User: The target is CRISPR-associated endoribonuclease Cas2 from unclassified Candidatus Margulisiibacteriota.

Target sequence: MFVIVTFDIVQAPTRREMGRRIYRVAKVMKAFGHRVQKSVFECHLDNPQIETLKMRIMMEINIELGDNVRFYKVCNSCFEKIEVLGMEGVTEDQEVYIF

Starting minibinder: GFHVSPAEVRRRARGNRAELRRLLRRIAREHPDDELIFETAVDVLVNGAPEPPPGRTEDEEIDEAVEQLRFLAEDSPALRRFLDRLLN

Structure prediction before any mutation:
């Protein structure tokens, strides 16, 4: 399943803590997908992987401070219609490559 | 291995402030979120973490700052070359 994940880290008491929190969220996301824009990741995940990702993100964000993360689940026919203006295309599913 | 102590990493970082500033400007042009991650990691390396969060040591804070820079180096050849010198 193709999933677009976006995050918004709203504020922290210091710049050092803001940077740390952005890093920790981005590190989790990079284990599951490809960063295509500032706070946007494209992922090819099954349902257990999505639940694991949600749990790991919850460890790093603070909802009371306004942090939020959005999951846009995209069906196969809709995925095929995604258009990109720019040099990079939509993230391809890497699980089918041969060993 | 090529393990370098947190104290030595800090000494090397303090000795390379000019290069760190050049790398910051390069990274800021490419990715503004990466600028903040880089700035905050470098702040730890240069200024230390004398009062770390409960349950953490200063050495652990320095190690995390290095890992933040490793994360950024995946997308920055100039930073990767710098880190190779810093850690080896």
């Amino acid at each position: 399943m193709f999933v677009i994940v976006t995050f918004d880290i709203v504020q922290a008491p210091t710049r050092r803590e803001m940077g740390r929190r952005i890093y920790r969220v981005a590190k989790v996301m990079k284990a599951f997908g490809h960063r295509v824009q500032k706070s946007v990741f494209e992922c090819h995940l099954d349902n257990p992987q999505i639940e694991t990702l949600k749990m790991r993100i919850m460890m790093e964000i603070n909802i009371e401070l306004g942090d939020n993360v959005r999951f846009y689940k995209v069906c196969n026919s809709c995925f095929e219609k995604i258009e990109v203006l720019g040099m990079e295309g939509v993230t391809e599913d890497q699980e089918v490559y041969i060993f | 291995g090529f393990h370098v102590s947190p104290a030595e990493v800090r000494r090397r970082a303090r000795g390379n402030r000019a290069e760190l500033r050049r790398l910051l400007r390069r990274i800021a042009r490419e990715h503004p979120d990466d600028e903040l991650i880089f700035e905050t990691a470098v702040d730890v390396l240069v200024n230390g973490a004398p009062e770390p969060p409960p349950g953490r040591t200063e050495d652990e804070e320095i190690d995390e700052a290095v890992e933040q820079l490793r994360f950024l180096a995946e997308d920055s050849p100039a930073l990767r070359r710098f880190l190779d010198r810093l850690l080896n």

Reply: Every structure, gain, loss and neutral result here is computed rather than measured.

User: The first trial is Q68N, in binder helix 3, where Gln68 rests against target Tyr23. What is its predicted effect on binding?

Reply: Negative. The variant has no reliable pose. Asparagine keeps the amide but may be too short to reach the ring.

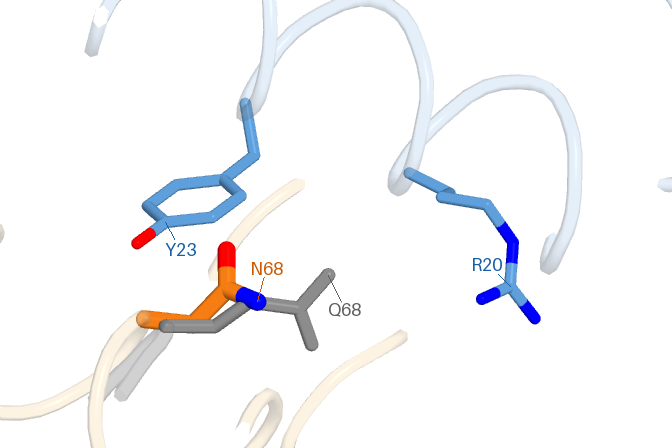
Q68N near target Arg20 and Tyr23, with the old side chain gray, the new one orange and target residues blue. The close-ups each come from a single predicted structure, whose polar contacts are dashed; some don't hold up in repeat predictions, and the text doesn't count them.

User: In helix 2, Asp34 forms a salt bridge with target Arg35. Is D34F predicted to be a weaker or stronger partner?

Reply: Stronger, it appears, and it becomes the running best. Phe34 lies against Arg35, while binder Asp33 takes over the salt bridge and binder Thr40 meets target Arg15. The ring probably adds packing without sacrificing charge pairing.

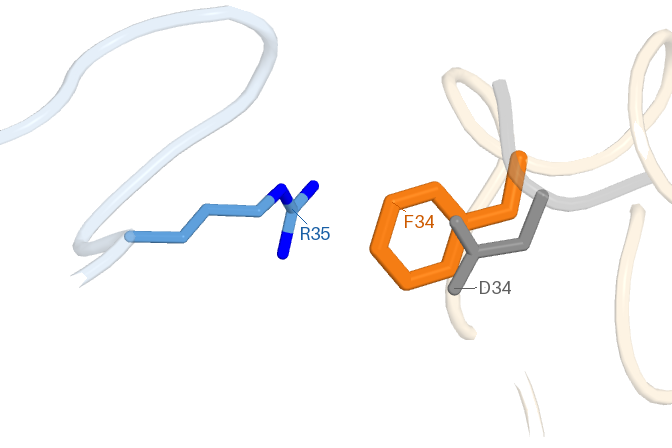
D34F beside target Arg35.

User: G48N/A49Q changes a loop where Gly48's backbone hydrogen-bonds to target Arg16 and Ala49 grazes it. Does predicted binding match, exceed or fall short of the running best?

Reply: It falls far short, with no dependable placement. The loop may need glycine's flexibility, though neither mutation is tested alone.

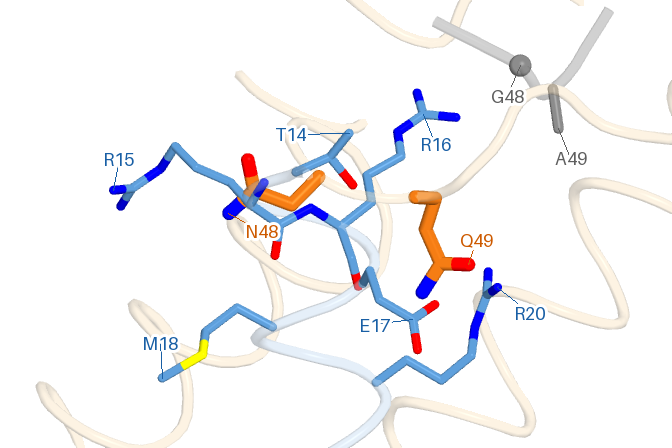
G48N/A49Q overlaid on the earlier pose, around target Arg16 and its neighbors.

User: Binder Leu36 contacts target Arg15, Met18 and Gly19, and binder Glu61 pairs with target Arg20. What would you expect from L36Q/E61Q?

Reply: Expect weaker binding. Gln36 keeps only Met18, and Gln61 has no steady partner. Binder Glu64 loses target Arg24, although binder Glu67 gains a salt bridge to target Lys27. Lost packing, lost charge or both could be responsible.

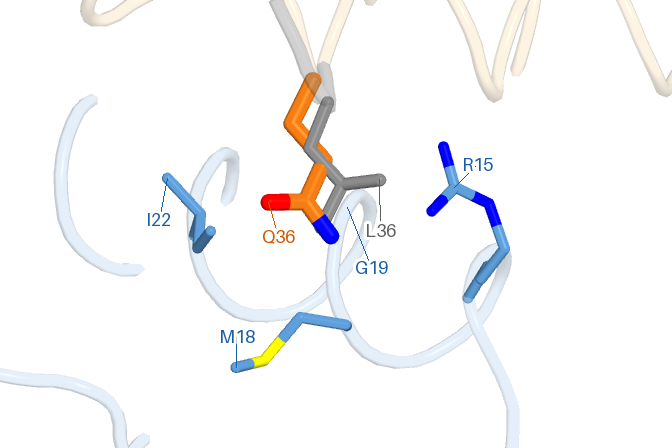
L36Q with target Arg15, Met18, Gly19 and Ile22.

User: Glu64 in helix 3 forms salt bridges with target Arg20 and Arg24. How does E64W affect modelled binding?

Reply: Very negatively, and no convincing pose emerges. A bulky, uncharged ring probably cannot replace a carboxylate between arginines.

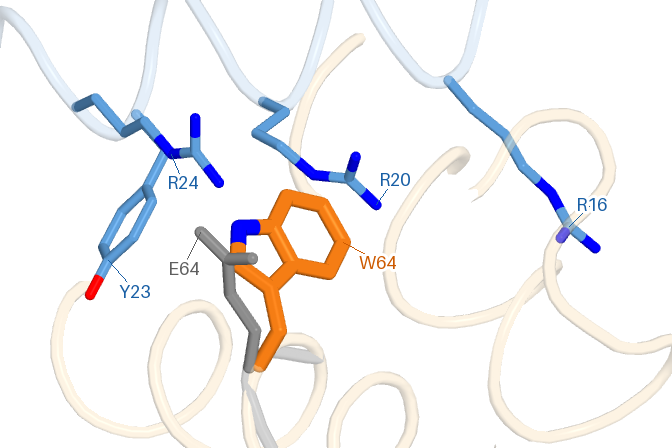
E64W on the earlier pose, with target Arg16, Arg20, Tyr23 and Arg24.

User: L36I/E67Q changes the leucine against target Arg15, Met18 and Gly19, and a glutamate that brushes target Tyr23. Is the predicted partnership weaker or stronger?

Reply: Stronger, it appears, so both mutations join D34F in the running best. Each position keeps its contacts, and binder Phe34 now reaches target Ala26. Isoleucine's branching may seat helix 2 better, but either mutation could account for the gain.

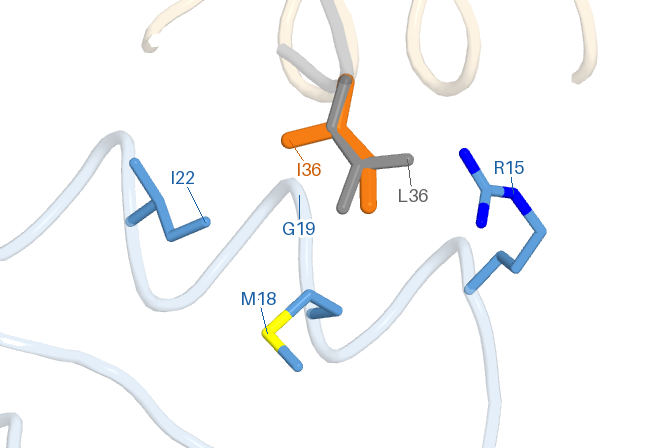
L36I with target Arg15, Met18, Gly19 and Ile22.

User: Asp75 in helix 3 pairs with target Lys30. Does D75E retain, exceed or fall short of the running best's predicted binding?

Reply: It falls far short and cannot be placed reliably. The charge is unchanged, so the extra length is the likely problem.

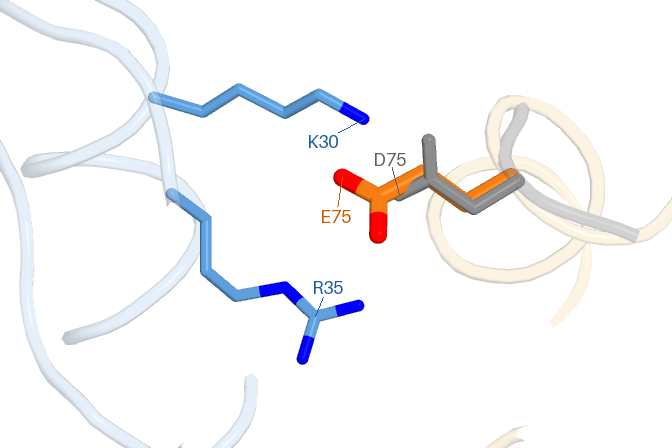
D75E on the earlier pose, with target Lys30 and Arg35.

User: What would you expect from E61D, at helix 3's salt bridge to target Arg20?

Reply: Expect much weaker binding, with no trustworthy pose. Aspartate may not reach Arg20, though that alone does not explain why it fares worse than the variant containing Gln61.

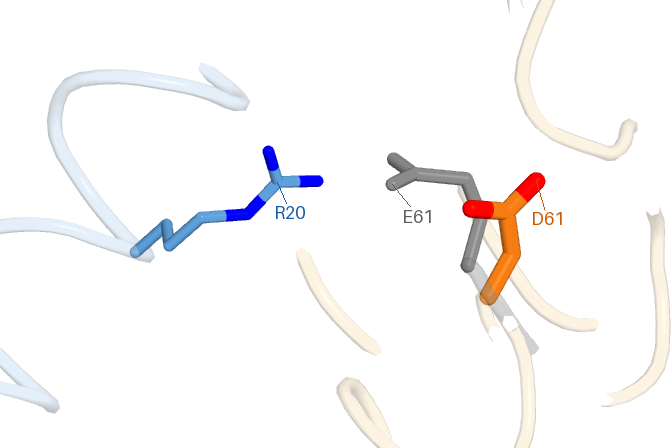
E61D on the earlier pose, beside target Arg20.

User: Binder Glu74 also pairs with target Lys30. What is the computed effect of E74M?

Reply: Neutral, so the running best stands. Met74 only skims Lys30, suggesting this salt bridge is dispensable, perhaps because binder Asp75 still supplies the charge.

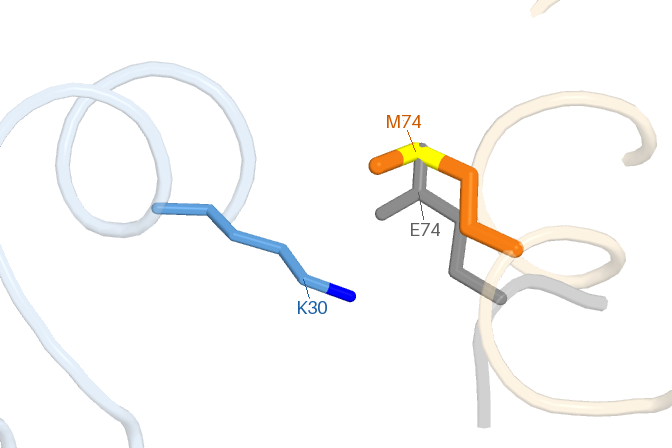
E74M beside target Lys30.

User: Val44 in helix 2 sits against target Arg16. Is V44Y a weaker or stronger partner in the predictions?

Reply: Apparently neither, and it is not kept. Tyr44 hardly meets Arg16, and binder Asp43 and Gly48 lose their bonds to it. A new hydrogen bond from binder Gln68 to that arginine may compensate.

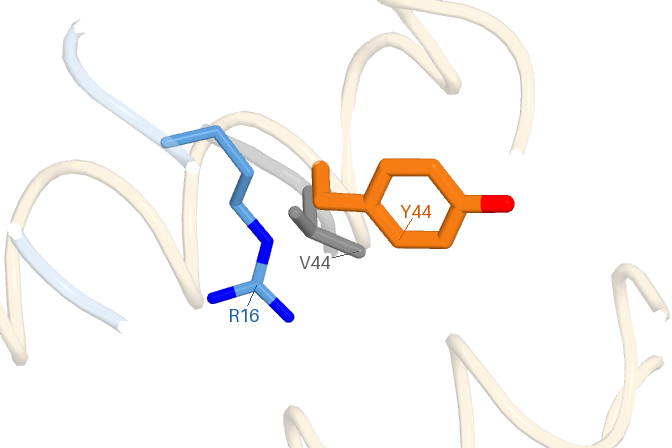
V44Y beside target Arg16.

User: Binder Glu39 and Glu61 pair with target Arg15 and Arg20, respectively. How does predicted binding for E39R/E61L compare with the running best?

Reply: It falls short. Arg39 puts positive charge beside Arg15, and Leu61 makes no lasting contact. Binder Ile36 also loses Arg15, and binder Glu64 loses target Arg24. Poorer charge matching is plausible, but the mutations' shares are unknown.

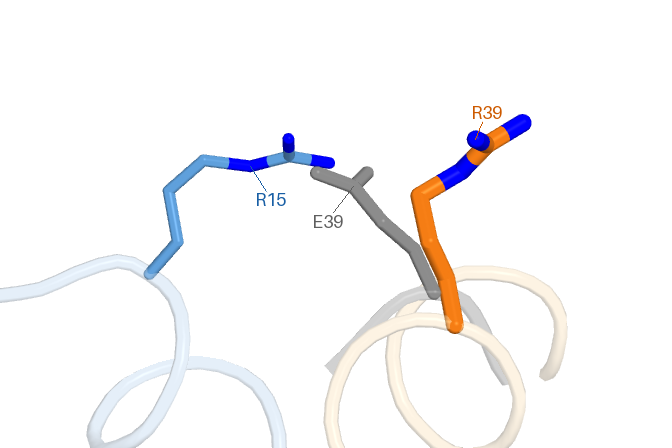
E39R beside target Arg15.

User: Binder Ile36 touches target Arg15, Met18 and Gly19, while binder Phe71 lies against target Tyr23, Ala26, Lys27 and Lys30. What would you expect from I36H/F71Y?

Reply: Expect far weaker binding, without a settled pose. Both mutations add polarity at packing sites, and either might disrupt the fit.

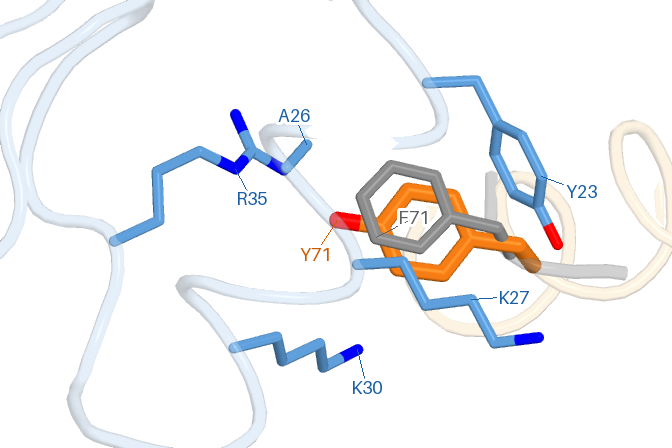
F71Y with target Tyr23, Ala26, Lys27, Lys30 and Arg35.

User: E64S returns to the glutamate bridging target Arg20 and Arg24. What is the predicted effect?

Reply: Strongly negative. Ser64 has no stable contact with the target. Since small serine and large tryptophan both fare badly, the site probably needs glutamate's charge and reach.

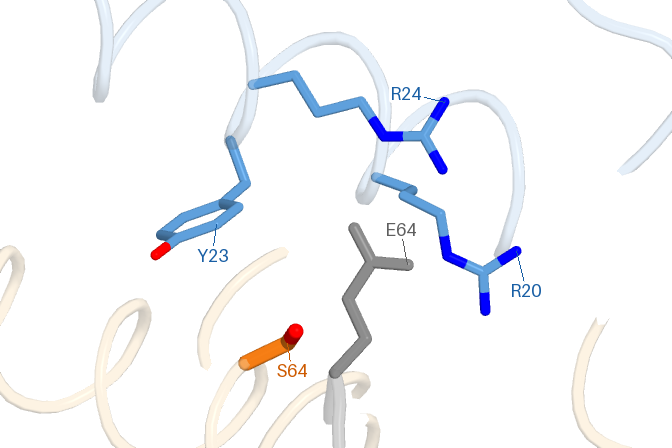
E64S with target Arg20, Tyr23 and Arg24.

User: Binder Pro32 rests on target Lys38, and binder Gln67 grazes target Tyr23. Is P32D/Q67A modelled as weaker or stronger?

Reply: Much weaker, it appears. Neither new residue holds a target contact, and the binder shifts position. Proline may help set the start of helix 2, but its role is not isolated.

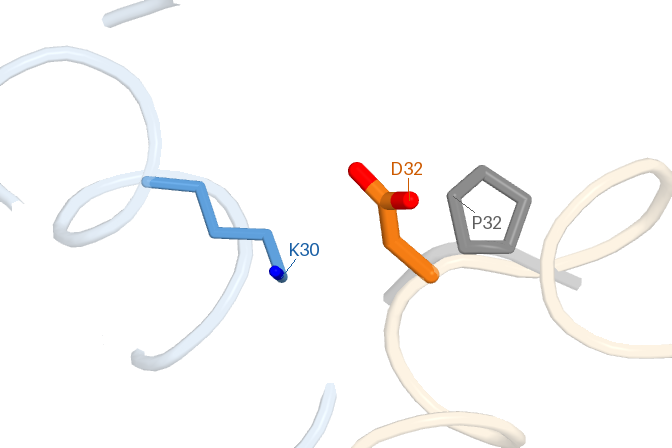
P32D near target Lys30, with the old binder overlaid on the new pose.

User: Asn47 in helix 2 lightly touches target Arg16. Does N47E retain, exceed or fall short of the running best's computed binding?

Reply: It falls far short, leaving the pose uncertain. An acid near arginine looks attractive, and the contacts do not explain the loss.

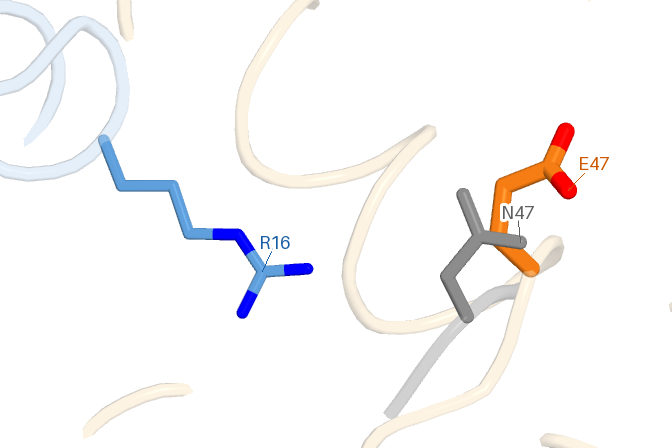
N47E on the earlier pose, beside target Arg16.

User: His31, in a binder loop, hydrogen-bonds to target Arg35. What would you expect from H31M?

Reply: Expect stronger binding, probably, and it becomes the running best. Met31 gives up the hydrogen bond and only brushes Arg35, so the contacts offer no clear reason for the gain.

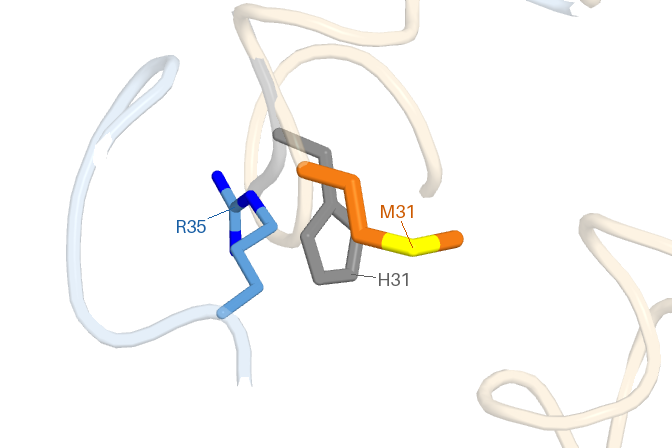
H31M beside target Arg35.

User: Which design is best overall, and what does this target want?

Reply: The best carries H31M/D34F/L36I/E67Q. It is predicted to bind far better than the start, with a confidently modelled interface.

Final sequence: GFHVSPAEVRRRARGNRAELRRLLRRIAREMPDFEIIFETAVDVLVNGAPEPPPGRTEDEEIDEAVQQLRFLAEDSPALRRFLDRLLN

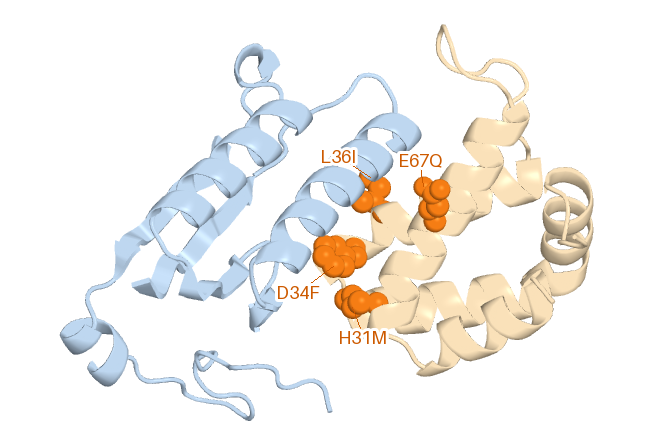
The final complex, with the target pale blue, the binder pale orange and side chains changed from the start as orange spheres.

The predictions favor hydrophobic packing surrounded by well-placed acids. Binder Phe34, Ile36, Ile37 and Phe71 cover the target helix from Arg15 to Lys30, with Phe34 also meeting target Arg35. They favor an aromatic ring at binder position 34, methionine over histidine at 31, glutamine at 68 against target Tyr23 and, judging from paired mutations, nonpolar side chains at 36 and 71.

Among the binder's acids, the strongest support is for Glu61 facing target Arg20, Glu64 between target Arg20 and Arg24, and Asp75 facing target Lys30. Length appears to matter as well as charge. Binder positions 44 and 74 tolerate the replacements tried.

The predictions discourage resizing or neutralizing those key acids and adding glutamate at 47. Less certainly, since the mutations come in pairs, they discourage positive charge at 39 and replacing binder Pro32 or Gly48.